Student: The target is a DUF309 domain-containing protein from Shimazuella: MYANQYITFLYTFNQLEDYYTCHDLLEDLWLEEGREPFYQGLLQVAVSCYHARQGNRPGAIKLMQSAIPKLTIYPDHWEGIRVDKVISDAKQYLDELVKFPNDVPSSIFIEIWDKSLIRLVEQIELP

The starting binder is: MTREQIEFKIAIYAILIKLLKRSIPANKERYKELEAAYEKSKKEGGNSEKGKKARRSLSKNMKFTKENIVSTKRKLKQYQAAKAELEKQLQ

A model of the two together, with the target as the first chain:
Amino acid sequence: MYANQYITFLYTFNQLEDYYTCHDLLEDLWLEEGREPFYQGLLQVAVSCYHARQGNRPGAIKLMQSAIPKLTIYPDHWEGIRVDKVISDAKQYLDELVKFPNDVPSSIFIEIWDKSLIRLVEQIELP
Amino acid sequence: MTREQIEFKIAIYAILIKLLKRSIPANKERYKELEAAYEKSKKEGGNSEKGKKARRSLSKNMKFTKENIVSTKRKLKQYQAAKAELEKQLQ
Repeated sequence: MYANQYITFLYTFNQLEDYYTCHDLLEDLWLEEGREPFYQGLLQVAVSCYHARQGNRPGAIKLMQSAIPKLTIYPDHWEGIRVDKVISDAKQYLDELVKFPNDVPSSIFIEIWDKSLIRLVEQIELP
Repeated sequence: MTREQIEFKIAIYAILIKLLKRSIPANKERYKELEAAYEKSKKEGGNSEKGKKARRSLSKNMKFTKENIVSTKRKLKQYQAAKAELEKQLQ
């Protein structure tokens, strides 16, 4: 069973691209889950995306660089998502931040592999 | 929708409403901090190019913060109304 905060994070990140709300969701979840690095890694991905959109490229780069090693210690399929794809997309995002300083990189989409999690996220459907 | 689906959506809205309510005063405080930094820059930096550049950056951040507050208040009203409608369906 997935925590409601985790399900909400996935919807908020993928569908709304509301990275500020993602920070709050993941911070609360990280504290509740005994400060597991997985949630902090995802938090840093989201906040990196936030800073990139605000024009804070140095902050975005720093955060993404910190996120990747936290995620690399987990299996490719973990907590219902493709962690390997998150890492690959994070590395590409970082490369684009460095190589194309006047552009915001393409949005990251977190691929969900667990069918029950897919259905829960789809049910959220906000106005 | 089944009762379980309605209860799930209510729980999600409750989480989001809590976060939106928390973020409004936080962003209002951030706006005040930016205003204070802007006034300090005006007083200390004067007409220097460094001072003018700092104030352009602060002004941009103030605009984004204010837009975020407006957007957050709109979402909050929308989510509160949606949650209340779902709660009626459980009665």

None of these binders has been made or tested, so structures and binding effects alike are predictions.

The first mutant changes K to H at position 60 and N to Q at position 61. What happens?

Tutor: It ranks higher and becomes the parent sequence. Neither old residue, in the binder's second helix, has a steady target contact. Both new ones rest against target Q54, and H60 hydrogen-bonds to its backbone. That added grip probably helps, though the credit is shared.

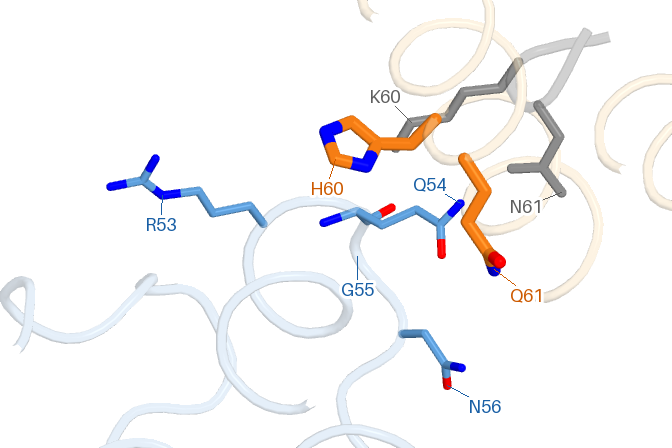
K to H at position 60 and N to Q at position 61 near target Q54, with old side chains gray, new ones orange and target residues blue. Throughout, dashed lines are the polar contacts of just the one model drawn; only those that persist from model to model count as bonds in the text.

Student: What about R to E at position 22?

Tutor: Predicted binding is about the same, so the parent stays. This first-helix residue loses its salt bridge to target D28, which suggests that the pairing contributes little.

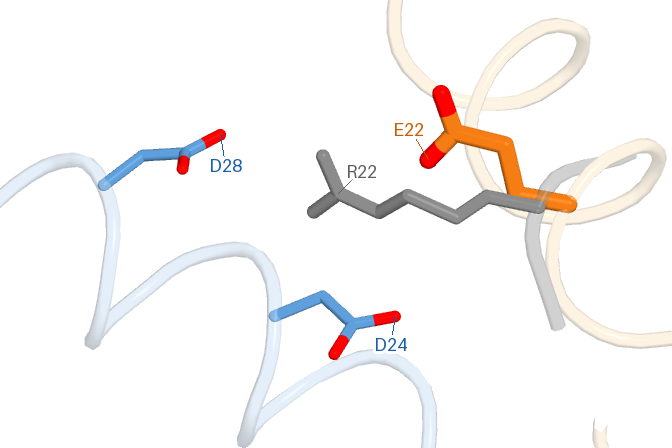
R to E at position 22, with target D24 and D28.

Student: And I to F at position 15, L to R at position 16 and F to I at position 64?

Tutor: This is expected to be a far weaker binder, with no reliable placement on the target. In the parent, first-helix I15 meets target N4, L16 meets T8 and L126, and second-helix F64 meets Y50, R53 and Q54. Disturbing both helices' nonpolar contacts may be too much, but no single change can be blamed.

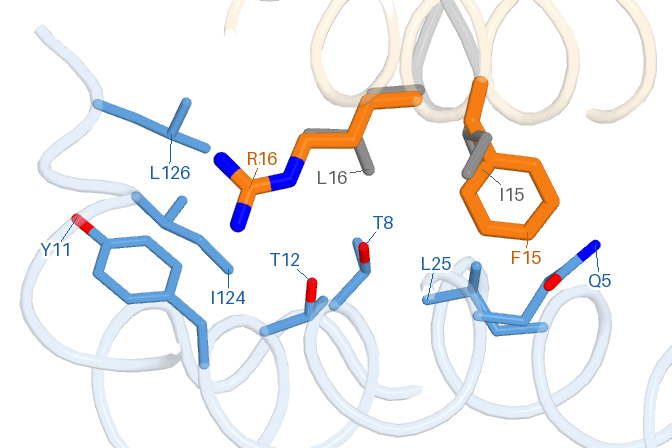
I to F at position 15 and L to R at position 16, overlaid on the parent's pose near target T8 and L126.

Student: Suppose we change I to Q at position 15 and F to L at position 64.

Tutor: It ranks far lower, and its position on the target is again uncertain. Glutamine brings polarity to the contact with target N4, while leucine lacks the ring that lies against Y50, R53 and Q54. Either could be costly.

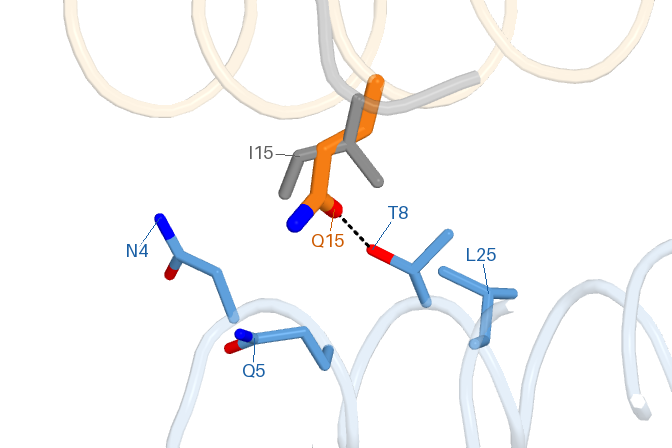
I to Q at position 15, with target N4, Q5, T8 and L25.

Student: How does S to W at position 23 fare?

Tutor: It is predicted to weaken binding greatly. Both side chains reach target Y20 from the first helix, but with tryptophan, binder N27, F64 and T65 lose contacts with target Y20, R53 and Q54, respectively. The large ring may nudge the binder out of place.

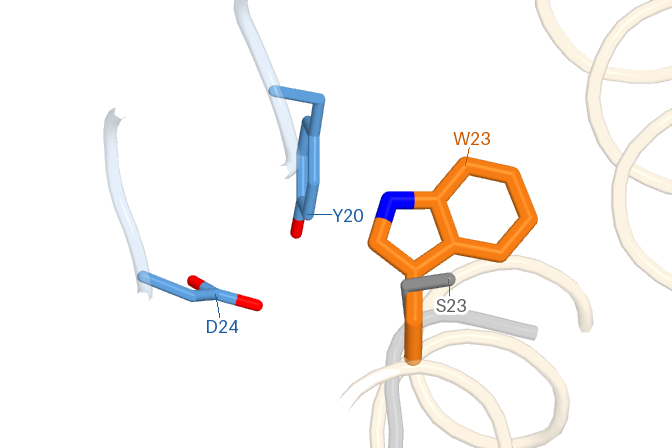
S to W at position 23, with target Y20 and D24.

Student: What of S to F at position 23 with F to M at position 64?

Tutor: The pair is computed to be highly unfavorable. F23 still meets target Y20, but flexible M64 only grazes Q54 and loses Y50 and R53. Crowding at 23 and poorer packing at 64 are both plausible causes.

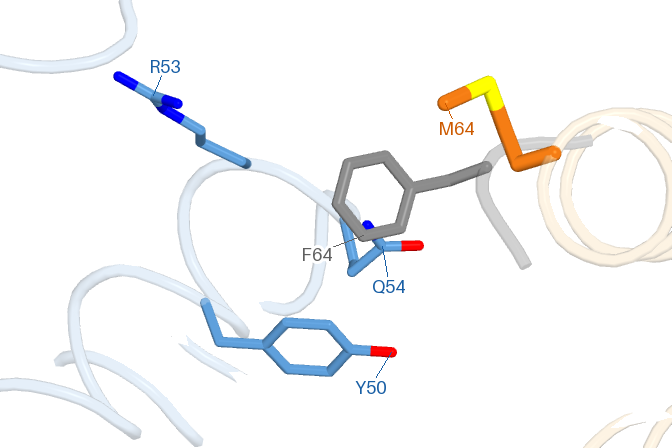
F to M at position 64, with target Y50, R53 and Q54.

Student: Next is F to I at position 8 and K to N at position 9.

Tutor: That mutant ranks far lower. In the first helix, F8 nestles among target I7, L120, Q123 and I124, whereas isoleucine just brushes Q123. N9 trades a backbone hydrogen bond with target I124 for bonds with Q123 and E125. Lost packing may matter, but the changes come together.

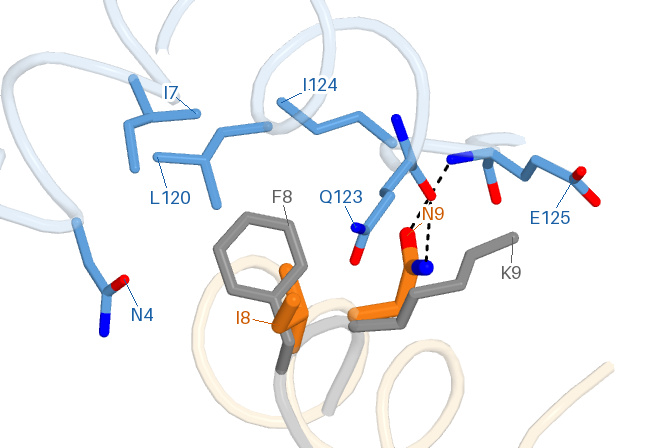
F to I at position 8 and K to N at position 9, with target I7, L120 and Q123 to E125.

Student: And H to N at position 60?

Tutor: The ranking hardly moves, and the parent stays. Asparagine loses the packing and hydrogen bond with target Q54, so histidine's contacts seem dispensable here.

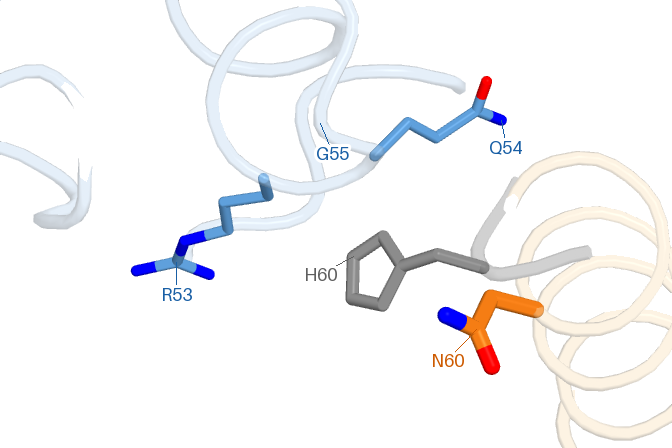
H to N at position 60, with target R53, Q54 and G55.

Student: What about Q to F at position 5, I to V at position 15 and F to W at position 64?

Tutor: A much weaker binder is expected. First-helix F5 leans more fully on target Q123, but binder F8 loses that contact. The smaller V15 only skims target N4, and W64 gains Y20 while losing R53. New aromatic contacts apparently do not ensure a better fit.

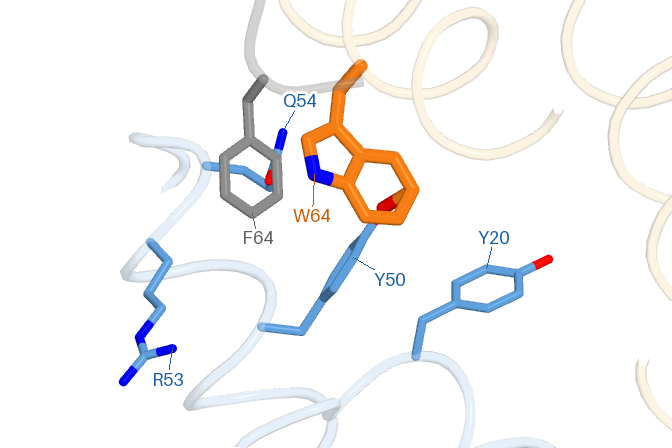
F to W at position 64, with target Y20, Y50, R53 and Q54.

Student: Take Y to N at position 13, N to S at position 68 and Y to K at position 79.

Tutor: Together they are computed to be neutral and are not kept. The tyrosines, one on each helix, give up target L126 and P127, and S68 loses a faint contact with Y50. K79 instead packs against and hydrogen-bonds to target Y11, perhaps compensating.

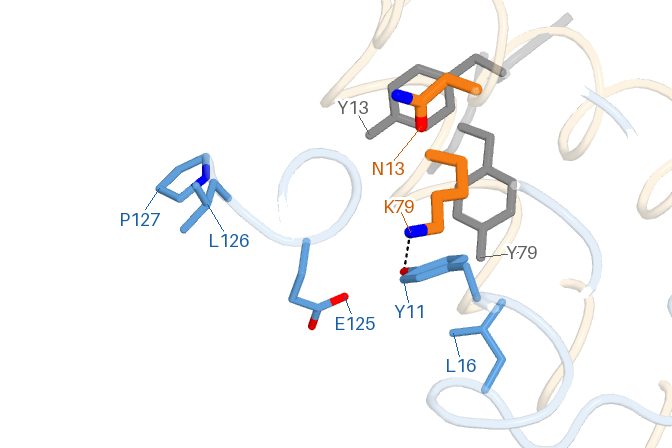
Y to K at position 79 and Y to N at position 13, with target Y11, L126 and P127.

Student: And N to Y at position 68?

Tutor: This is predicted to strengthen binding, giving a new parent sequence. From the second helix, asparagine scarcely reaches target Y50. Tyrosine lies against target D18 and Y20 and hydrogen-bonds to D18 and T21. A long ring tipped with a hydroxyl seems well suited to this polar, aromatic patch.

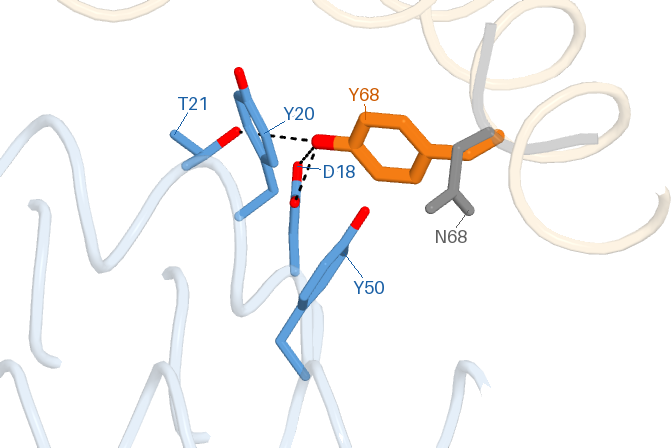
N to Y at position 68, with target D18, Y20, T21 and Y50.

Student: What follows from K to R at position 9, A to G at position 11 and L to G at position 19?

Tutor: It ranks lower. R9 swaps a backbone bond with target I124 for a backbone bond and salt bridge with E125. However, G11 loses a light touch on target N4, and G19 loses leucine's packing against D24 and L25. Glycines may also destabilize the first helix.

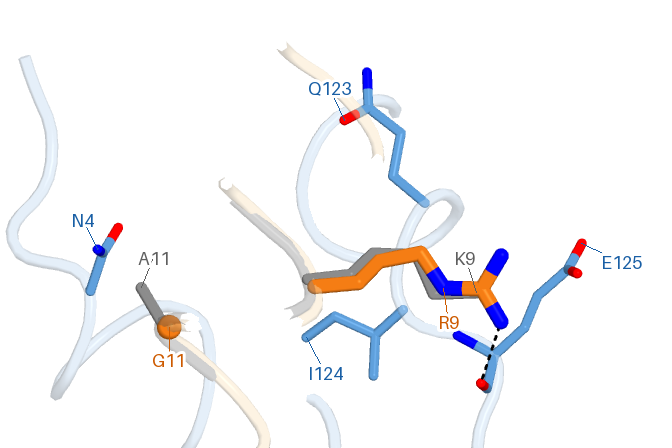
K to R at position 9 and A to G at position 11, with target N4, I124 and E125.

Student: How about Q to L at position 61?

Tutor: Expected binding is essentially unchanged, so Q61 stays. Both residues rest on target Q54, suggesting that this contact needs no polar group.

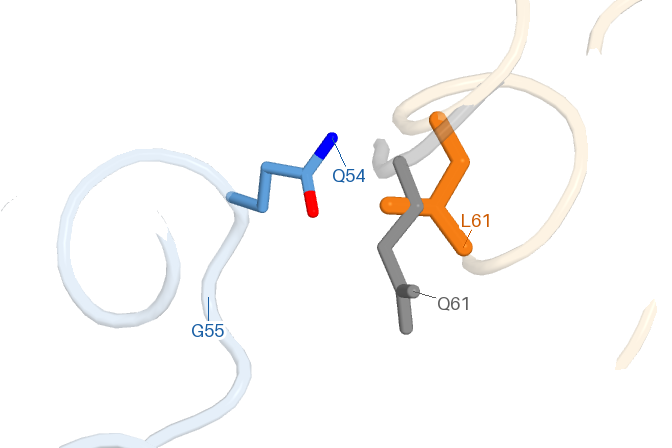
Q to L at position 61, with target Q54 and G55.

Student: And I to Y at position 15?

Tutor: The change is computed to be unfavorable. Tyrosine keeps target Q5, loses N4, reaches L25 and hydrogen-bonds to D28. Meanwhile, binder F8 loses target L120, and I12 loses I124. The ring may gain its contacts at the expense of the helix's fit.

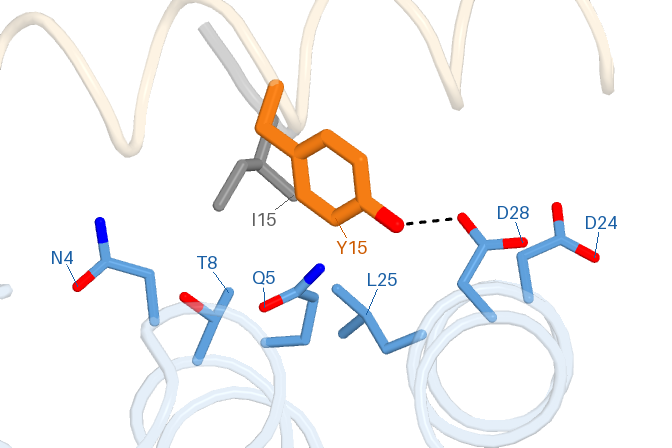
I to Y at position 15, with target N4, Q5, L25 and D28.

Student: Consider L to F at position 20, S to Q at position 57 and K to R at position 75.

Tutor: This is expected to be a stronger binder and becomes the parent sequence. In the second helix, R75 trades lysine's salt bridge with target D18 for packing and a backbone hydrogen bond at L16, while Q57 loses a faint contact with G55. First-helix F20 lightly touches target L16 as well as D18 and T21. Arginine's reach may help, but its effect is not isolated.

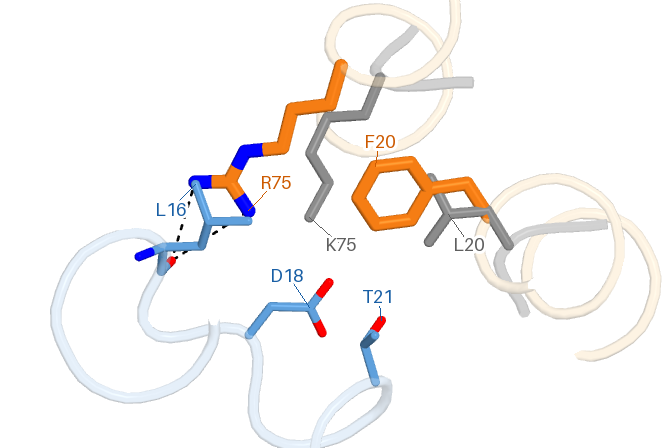
K to R at position 75 and L to F at position 20, with target L16, D18 and T21.

Student: What about F to N at position 8 and R to E at position 30?

Tutor: It ranks about level, and the parent stays. N8 abandons the hydrophobic patch around target I7, L120 and I124, and first-helix E30 loses arginine's hydrogen bond to Q54. Binder K9 gains a salt bridge with target E125, but the contacts do not fully explain the tolerance. F8 is apparently not always essential.

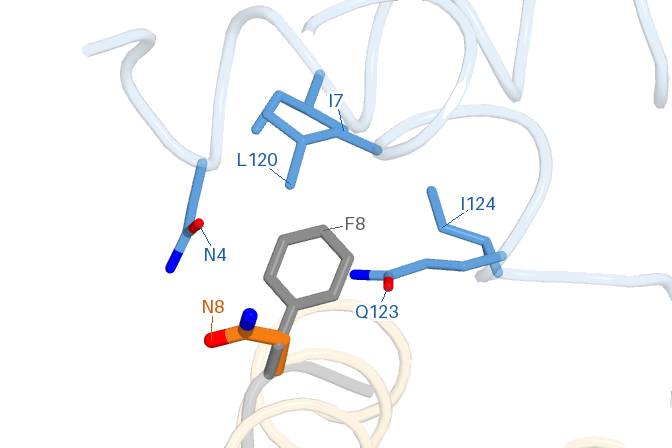
F to N at position 8, with target I7, L120, Q123 and I124.

Student: And Q to I at position 61?

Tutor: No real difference in binding is predicted, so glutamine remains. Either side chain now only grazes target Q54, leaving little to gain or lose.

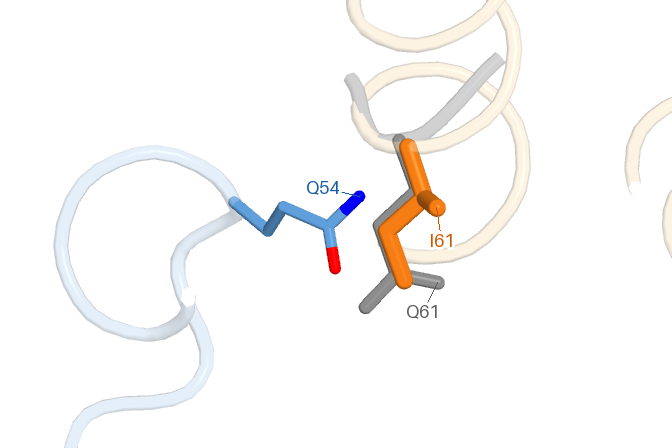
Q to I at position 61, with target Q54.

Student: What does K to R at position 9 do alone?

Tutor: It is computed to be neutral and is not kept. Lysine rests on target Q123, whereas arginine bonds to its backbone, packs against I124 and E125, and forms a salt bridge with E125. Binder Q78 and Y79 lose target L126, perhaps offsetting this.

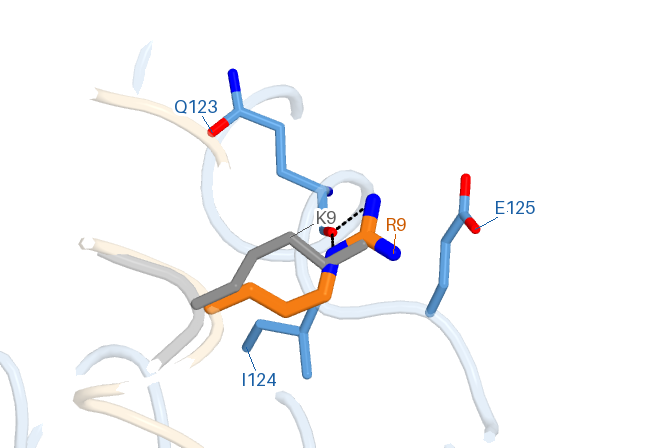
K to R at position 9, with target Q123, I124 and E125.

Student: Which design is best overall?

Tutor: The current parent sequence, carrying F20, Q57, H60, Q61, Y68 and R75, ranks far higher than the start and has a confidently predicted interface: MTREQIEFKIAIYAILIKLFKRSIPANKERYKELEAAYEKSKKEGGNSEKGKKARRQLSHQMKFTKEYIVSTKRRLKQYQAAKAELEKQLQ

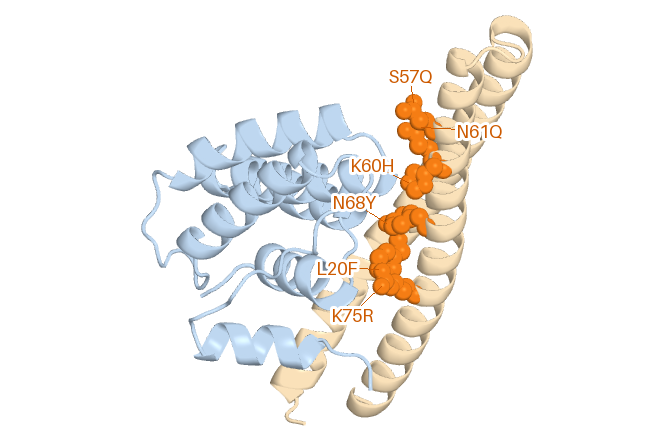
The final complex, with the target pale blue, the binder pale orange and side chains that differ from the start as orange spheres.

Student: So what does this target want from a binder?

Tutor: The predictions favor nonpolar packing along the binder's first helix, with I12, I15, L16 and L19 covering target N4, T8, Y11 and L25. F8 covers the patch around target I124, though it can be replaced in some settings. Position 15 does best with isoleucine, and 23 with a small side chain beside target Y20.

On the second helix, they favor tyrosine at 68, packing and hydrogen-bonding around target D18, Y20 and T21. They also support F64 against target Y50, R53 and Q54, and R75 against L16, although neither position is changed alone. Binder positions 9, 22, 60 and 61 tolerate some variation.

The predictions argue against bulky rings at 15 or 23, and more tentatively against replacing F64 or putting glycines in the first helix. An added salt bridge or hydrogen bond seems to offer little when neighboring packing is lost.